# A helical minibinder against a Gottschalkiaceae nucleotide modification associated domain-containing protein

The site on this target posed a problem of mixed chemistry. Its helices presented aromatic and aliphatic side chains right beside lysines, an arginine and several carboxylates. A binder had to cover the nonpolar surface while accommodating both kinds of charge.

Target sequence: MIEFVEDSEEADNVYVDNNYTYVDNDKIRLHEGICKSLNHMYRAKNADYGDSFTKVREEYPNVVLIHLMEKIERLKTIDKNMTTKVDESREDTLKDIANYCIMELVEMQMENK

Starting binder, an 87-residue minibinder: MKKARSLLLLVFFLAEDSYFSSSSVEEAAIDLILLKSVLKPFFDDEDYETMEKAINEILSLVKEAKSLEEFRELLKEKEKEYEEELE

The predicted pose of the binder on its target:
Amino acid sequence: MIEFVEDSEEADNVYVDNNYTYVDNDKIRLHEGICKSLNHMYRAKNADYGDSFTKVREEYPNVVLIHLMEKIERLKTIDKNMTTKVDESREDTLKDIANYCIMELVEMQMENK
Amino acid sequence: MKKARSLLLLVFFLAEDSYFSSSSVEEAAIDLILLKSVLKPFFDDEDYETMEKAINEILSLVKEAKSLEEFRELLKEKEKEYEEELE
Repeated sequence: MIEFVEDSEEADNVYVDNNYTYVDNDKIRLHEGICKSLNHMYRAKNADYGDSFTKVREEYPNVVLIHLMEKIERLKTIDKNMTTKVDESREDTLKDIANYCIMELVEMQMENK
Repeated sequence: MKKARSLLLLVFFLAEDSYFSSSSVEEAAIDLILLKSVLKPFFDDEDYETMEKAINEILSLVKEAKSLEEFRELLKEKEKEYEEELE
């Protein structure tokens, strides 16, 4: 019998009655898995890029914004052309956006070291 | 000349990212076309012309490349050409 036991930390959120509300433990698990996937993608890019993002950022502090705008335009194009094959391209584009945001946050934290 | 070197550093960084973000040369070409429109509001006309010229040359490389690997090789060669011309 699979029950709430596997998500004991989320048992606090099982409180309800007629007021019962699910905490979606699958979303927490998926969120964690996606973050791990993003880190894997970053490791591969870092092996090839080295310090290039950092060096470019020194000259063009807004470089992450340029990247994000490009990826957003691509996402808009994908959404206009909607088919099922577009879902994979859409997912890849969203992962790129997320990693550029994380890369900028990494640079900000490195500056604070 | 020093300013042109800096602008080209940015261009080649963004172009190499299109290689890493793409599954095909067609996809990389689309990214480079989008890059031109995205860059325009960030730079004055003179700087944009310098960057656009380089991006158009890179677009020619991606359209001639038979694979993403060949595109990356051509891109690295083009970047070296620019660095030598600006030295």

All structures and outcomes described here came from model predictions, and none from experiment. Each mutant was built on, and compared with, the best design up to that point, called the template. Replacements were always in the binder.

## The Tyr60 patch and the nonpolar surface

Leu7Met altered a residue in binder helix 1 that lay against target Tyr60 and hydrogen-bonded to it through the backbone. Relative to the template, the predicted binding outcome was a wash. Methionine kept the hydrogen bond and gave up the side-chain packing, which suggested that this packing contributed little.

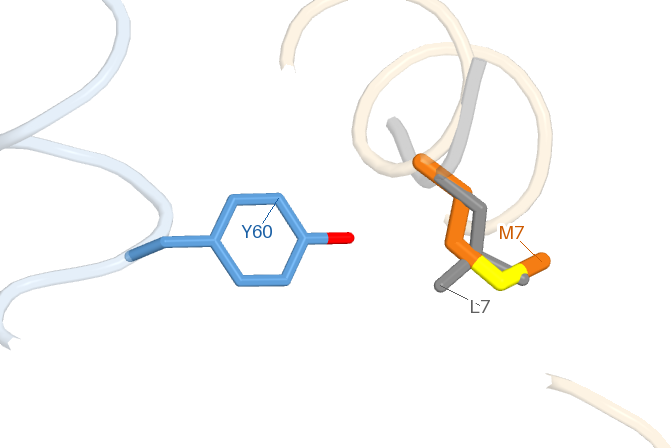
Leu7Met beside target Tyr60, with the old side chain in gray, the new one in orange and target residues in blue. Here and below, any dashes link polar atoms that lie close in one sampled model; the text goes by what most predictions agree on, which may be fewer bonds.

Ser6Ile + Glu27Trp + Leu39Tyr changed both contacting helices. Ser6 had hydrogen-bonded to target Glu59 and Tyr60, Glu27 had formed a salt bridge with target Arg74, and Leu39 had touched target Ile66. The prediction was a probable impairment. The mutant could not be placed reliably on the target. Lost polar partners or the bulk of the new rings could have been responsible.

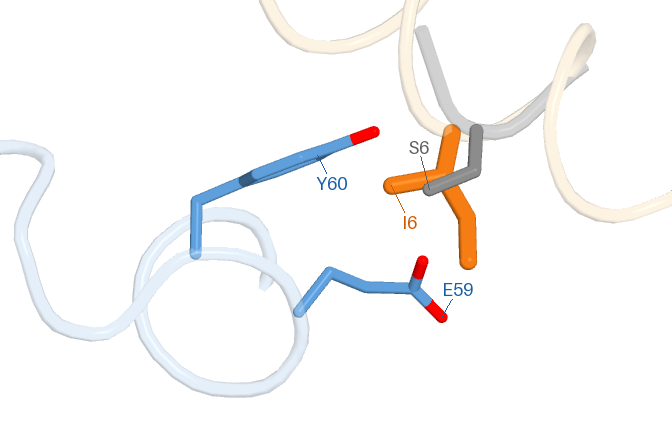
Ser6Ile near target Glu59 and Tyr60, with the mutant laid onto the template's pose.

Phe42Val shortened a helix 2 side chain that covered target Leu65, Ile66 and Met69. In the model, this seemed to hurt binding. Valine made no consistent contact with the target. Although still hydrophobic, it was probably too short to reach the patch that the ring had covered.

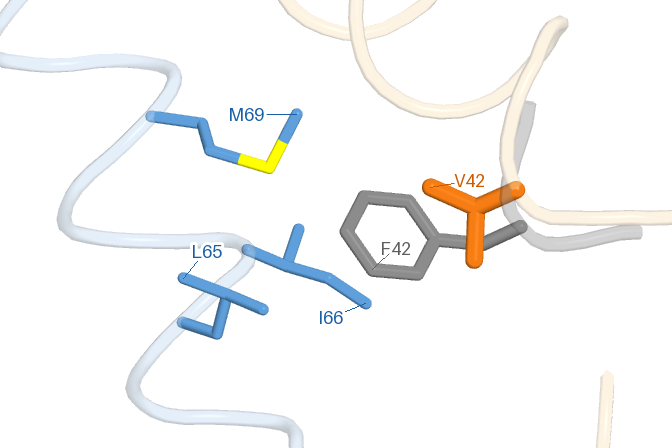
Phe42Val with target Leu65, Ile66 and Met69.

Ser6Asn + Ser21Lys replaced two serines in helix 1, the first hydrogen-bonded to target Glu59 and Tyr60, the second to target Lys71. This mutant was a weaker predicted hit than the template. No dependable binding arrangement emerged. A lysine near target Lys45 and Lys71 may have been repelled, though the asparagine could also have fitted poorly.

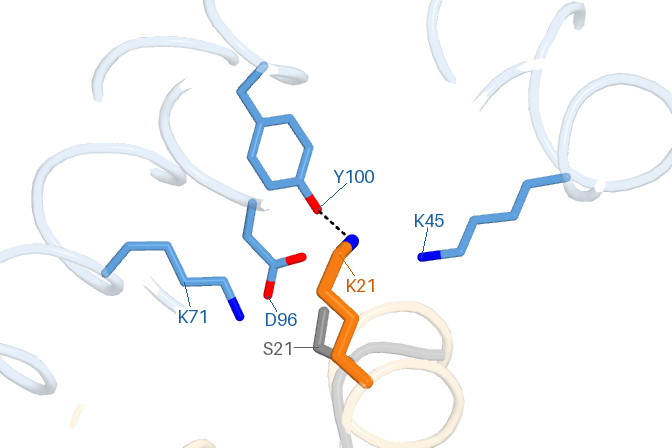
Ser21Lys with target Lys45, Lys71, Asp96 and Tyr100.

Phe13Met + Glu27Asp + Phe42Gln involved two rings and an acid. Phe13 had nestled among target Ser52, Phe53, Val56, Val63 and His67, Glu27 had paired with target Arg74, and Phe42 had covered the patch around target Ile66. In this model, the replacements appeared to leave the binder worse at binding. Its position on the target became uncertain. Losing the ring at 42 was a plausible contributor, as with valine, but the other replacements could not be excluded.

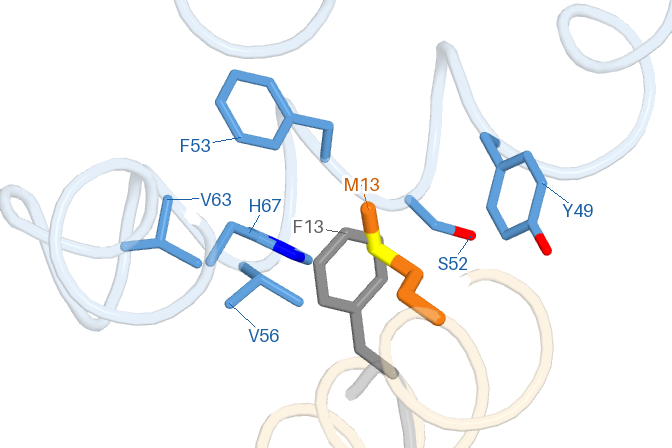
Phe13Met with target Tyr49, Ser52, Phe53, Val56, Val63 and His67.

Glu16Phe + Val38Ile enlarged a helix 1 residue that only grazed target Tyr49 and a helix 2 residue that met target Ile66, Met69 and Glu70. Computed binding came out about level with the template. Phe16 rested against Tyr49 and made a backbone hydrogen bond to it, while Ile38 kept Met69 and Glu70 but lost Ile66. Binder Phe20 also traded target Tyr49 for Ala44. The gains and losses may have offset each other, and the starting design remained the template.

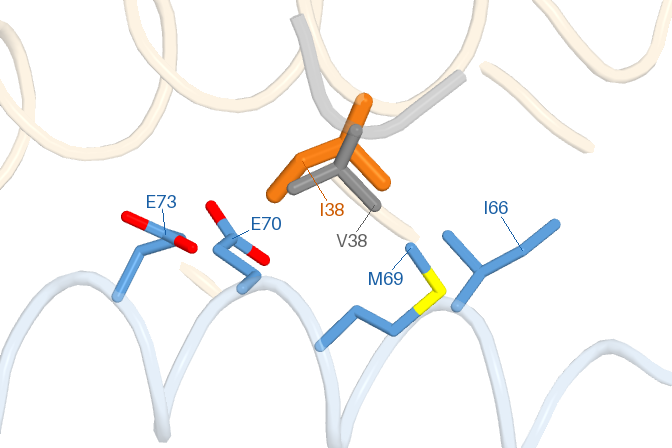
Val38Ile with target Ile66, Met69, Glu70 and Glu73.

## The polar region around Lys71 and its flanks

Ser21Glu + Asp31Ser added an acid to helix 1 and removed one from helix 2. Ser21 had hydrogen-bonded to target Lys71. Asp31 had formed salt bridges with target Lys71 and Arg74, but sat close to the like charge of target Glu70. The model indicated a probable improvement, and this mutant became the template.

Glu21 formed salt bridges with target Lys45 and Lys71 and a hydrogen bond with His67, despite lying near Asp96. Ser31 hydrogen-bonded to Glu70. Nearby, binder Asp17 gained hydrogen bonds to target Tyr49 and His67, while binder Phe13 and Leu14 lost some packing. Turning a repulsion at Glu70 into a hydrogen bond was a plausible benefit, but neither replacement was tested alone.

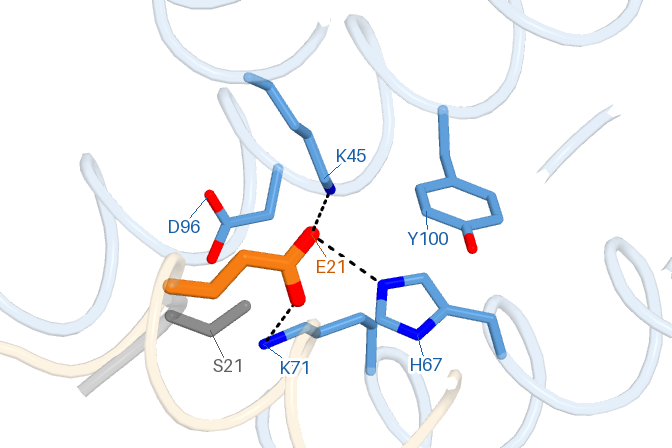
Ser21Glu with target Lys45, His67, Lys71, Asp96 and Tyr100.

Lys2Ile + Asp17Glu + Phe43Leu came next. Lys2 had no regular target partner, and Phe43, in the loop after helix 2, leaned on target Tyr60. Asp17 had a salt bridge to target Lys45 and hydrogen bonds to Tyr49, His67 and Tyr100. The combination seemed to hurt predicted binding severely. No trustworthy complex was obtained. An extra methylene at 17 may have misplaced the carboxylate, or leucine may have covered Tyr60 less well.

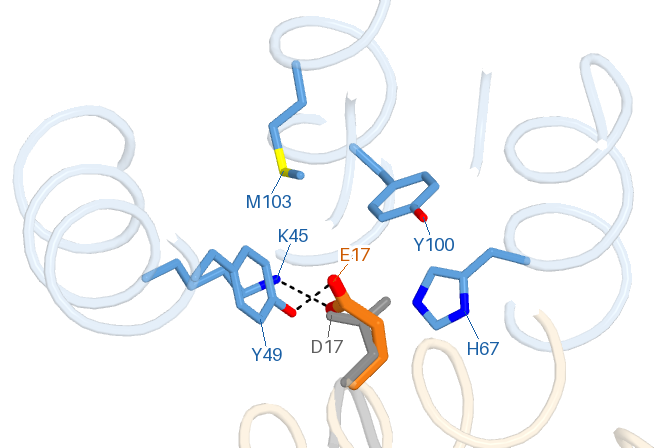
Asp17Glu with target Lys45, Tyr49, His67, Tyr100 and Met103.

Leu10Tyr + Glu21Ser + Phe43Trp enlarged two residues that touched target Tyr60, with Leu10 also reaching target Val63, and removed the acid that bridged target Lys45 and Lys71. The mutant was a far weaker predicted hit than the template. The model could not settle on a placement. Crowding of two bigger side chains around Tyr60 was one possible cause, although the three effects could not be separated.

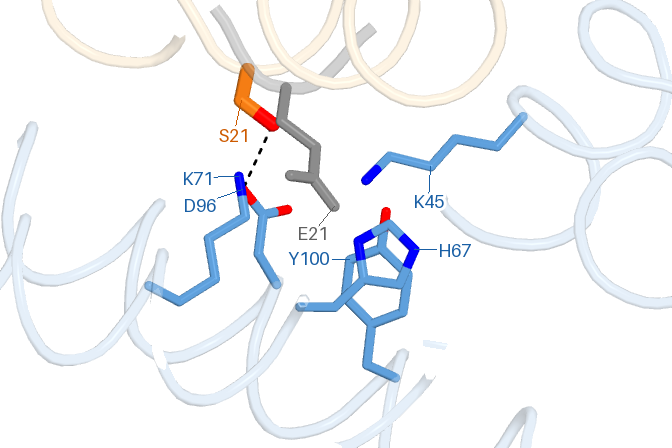
Glu21Ser with target Lys45, His67, Lys71, Asp96 and Tyr100.

Ser6Met + Val38Gln + Phe43Glu replaced the serine bonded to target Glu59 and Tyr60, the valine against target Ile66, Met69 and Glu70, and the ring beside target Tyr60. In the model, the binder appeared much worse at binding. Its docking was again unreliable. The likely trouble was reversed polarity, with a hydroxyl lost at a polar contact and polar groups introduced against largely nonpolar surface.

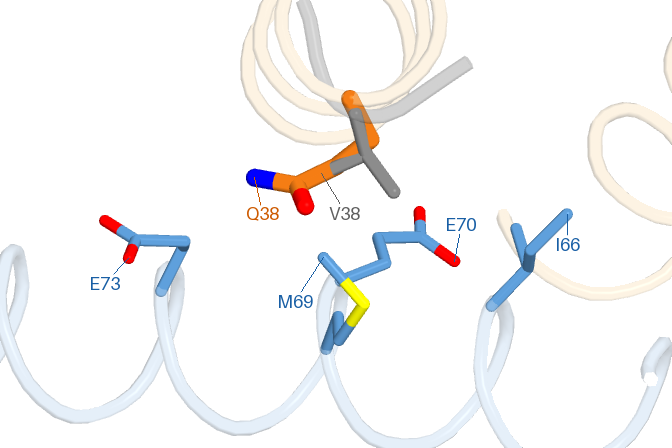
Val38Gln with target Ile66, Met69, Glu70 and Glu73.

## The surface around Tyr49 and Tyr100

Phe20Tyr added a hydroxyl to a helix 1 ring that rested on target Asp48 and Tyr49. Against the template, the computed binding outcome was neither a gain nor a loss. Tyrosine retained both contacts and hydrogen-bonded to Asp48, while binder Asp17 lost its hydrogen bond to target His67. The new bond may have done little more than replace one to water. The template stayed as it was.

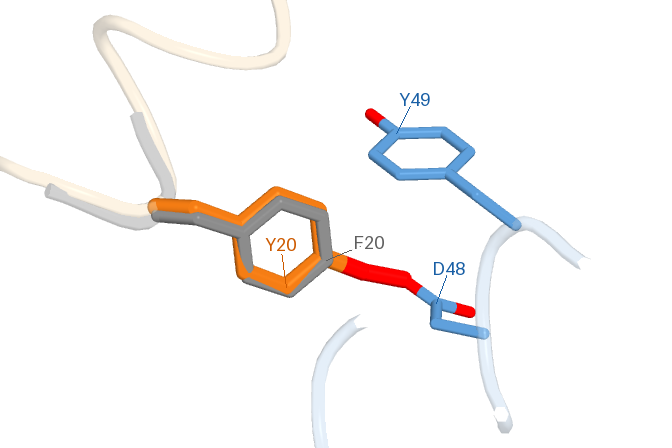
Phe20Tyr with target Asp48 and Tyr49.

Asp17Tyr + Ser31Tyr exchanged two small polar residues for rings. Asp17 had engaged target Lys45, Tyr49, His67 and Tyr100, and Ser31 had hydrogen-bonded to target Glu70. The prediction was a probable impairment, and a large one. No convincing bound structure was found. One or both sites probably lacked room for tyrosine.

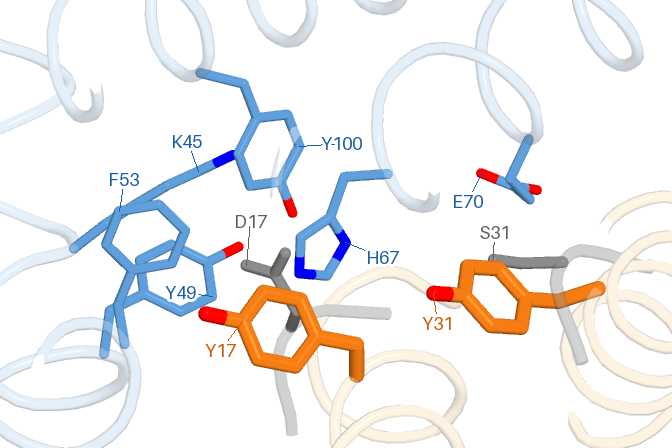
Asp17Tyr + Ser31Tyr with target Lys45, Tyr49, Phe53, His67, Glu70 and Tyr100.

Phe13Tyr + Phe20Tyr + Ser23Arg altered helix 1 and the loop after it. In this template Phe13 touched target Tyr49, Ser52, Phe53, Val56, Val63 and Tyr100, Phe20 lay on target Asp48 and Tyr49, and Ser23 had no lasting contact. The set seemed to help predicted binding, and all three replacements were carried into the new template.

Tyr13 stayed in the pocket, exchanging contact with Tyr49 and Tyr100 for packing and a hydrogen bond with target His67. Tyr20 hydrogen-bonded to the backbone of target Lys45, and Arg23 formed salt bridges with target Glu88 and Asp92. Binder Glu21 gained a hydrogen bond to target Tyr100, while binder Asp17 lost its bond to His67. Since Phe20Tyr alone had changed little, the benefit more likely came from Tyr13, Arg23 or the combination.

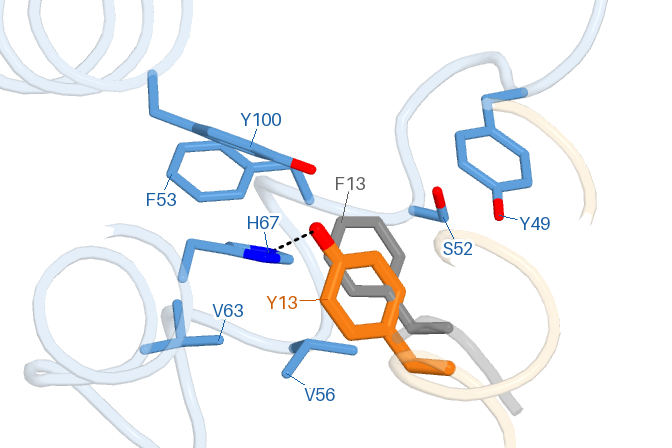
Phe13Tyr with target Tyr49, Ser52, Phe53, Val56, Val63, His67 and Tyr100.

Glu16Ser + Glu21Ser removed two acids from helix 1. Glu16 had touched target Tyr49. Glu21 had bridged target Lys45 and Lys71 and hydrogen-bonded to Tyr100, close to Asp96. The mutant was predicted to be a comparable hit to the template, which was retained. Ser16 still met Tyr49, whereas Ser21 only brushed its neighbors. The salt bridges thus looked dispensable here, perhaps because repulsion from Asp96 had offset them.

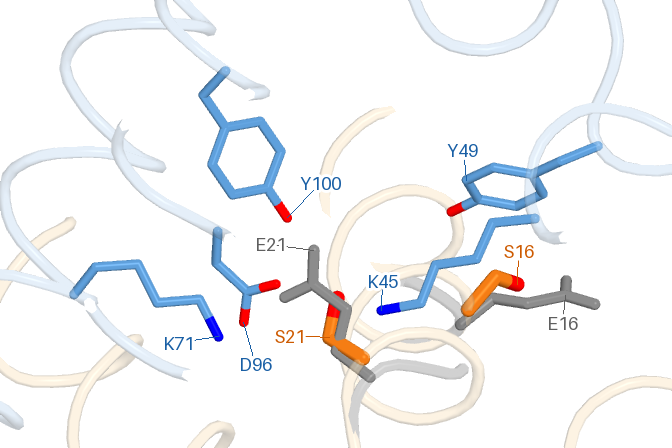
Glu21Ser + Glu16Ser with target Lys45, Tyr49, Lys71, Asp96 and Tyr100.

Asp17Asn neutralized a residue that formed a salt bridge with target Lys45, hydrogen-bonded to Tyr100 and, through backbone, to Tyr49, and lay against His67. In this model, it appeared to leave the binder better at binding, and the mutant became the template. Asparagine hydrogen-bonded to Lys45 and Tyr100 and stayed against His67, but no longer engaged Tyr49. An amide of the same size probably cost less to remove from water than a carboxylate, while still satisfying its polar neighbors.

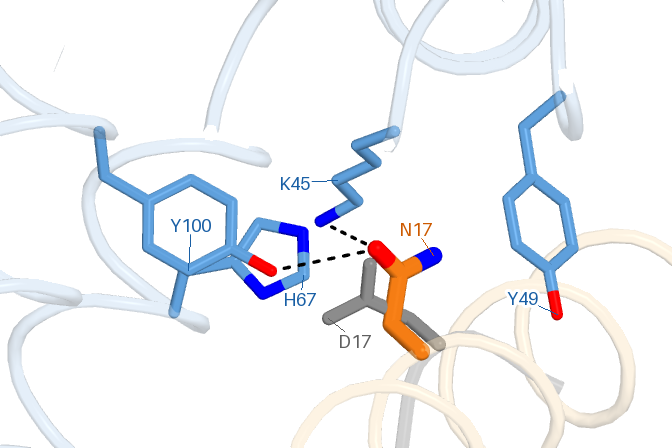
Asp17Asn with target Lys45, Tyr49, His67 and Tyr100.

Glu21Asn + Leu34Gly + Arg72Lys spanned three binder helices. Glu21 had paired with target Lys45 and Lys71, Leu34 had lain across target Glu73 and Arg74, and Arg72, in helix 4, had marginal contact with target Tyr49. The predicted binding outcome was a large loss against the template. Asn21 kept contact with target Asp96 and a hydrogen bond to Tyr100, but made no salt bridges. Gly34 merely skimmed target Glu70, Lys72 had no steady partner, and binder Tyr20 lost its packing against Lys45. Because serine had been tolerated at 21, the main suspect was glycine, which removed a packing side chain and tends to destabilize helices.

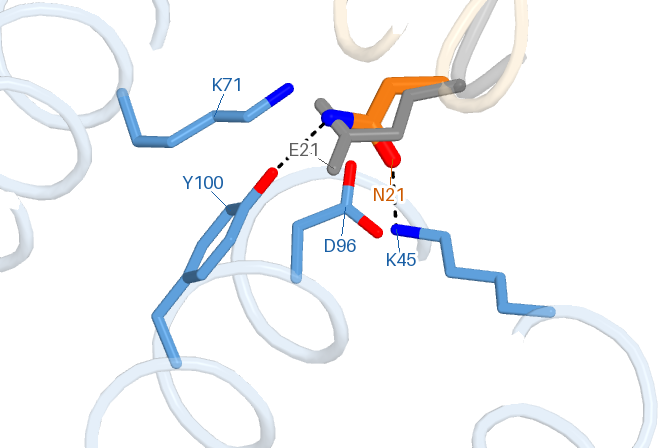
Glu21Asn with target Lys45, Lys71, Asp96 and Tyr100.

## The complete interface

The best design overall carried Phe13Tyr + Asp17Asn + Phe20Tyr + Ser21Glu + Ser23Arg + Asp31Ser. Its predicted binding was far better than that of the starting design, and its interface was modelled with confidence.

Final sequence: MKKARSLLLLVFYLAENSYYESRSVEEAAISLILLKSVLKPFFDDEDYETMEKAINEILSLVKEAKSLEEFRELLKEKEKEYEEELE

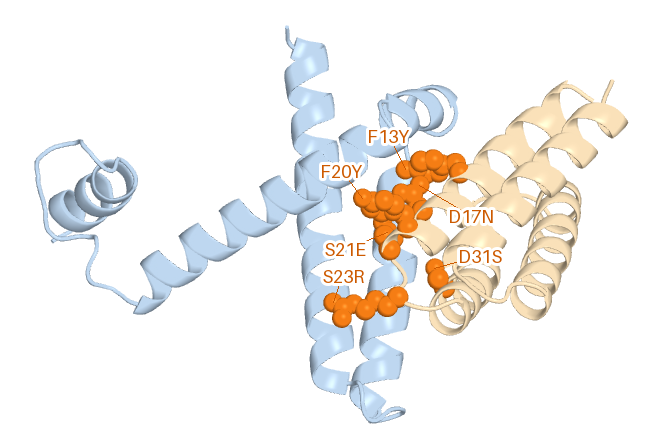
The whole final complex, with the target in pale blue, the binder in pale orange and side chains that differ from the start as orange spheres.

## What the target wanted

The predictions favored a binder whose first two helices carried the nonpolar contacts. The clearest case was Phe42, which reached target Leu65, Ile66 and Met69 where valine did not. The best design also had an aromatic ring at 13 in the pocket by target Phe53 and His67, aliphatic residues at 10, 14, 34, 35, 38 and 39, and Ser6 and Phe43 beside target Tyr60.

In the polar region, the predictions favored a compact, neutral amide at binder position 17. With less certain individual credit, they favored serine at 31 facing target Glu70, a tyrosine hydroxyl at 13 for target His67, and arginine at 23 for target Glu88 and Asp92. Binder Glu27 remained paired with target Arg74. Positions 7, 16, 20 and 21 tolerated some variation.

The predictions argued against shrinking Phe42. On the weaker evidence of combined replacements, they also disfavored larger side chains at 17 or 31, lysine at 21, glycine at 34, polar residues on the hydrophobic patches, and disturbing Ser6 or Phe43.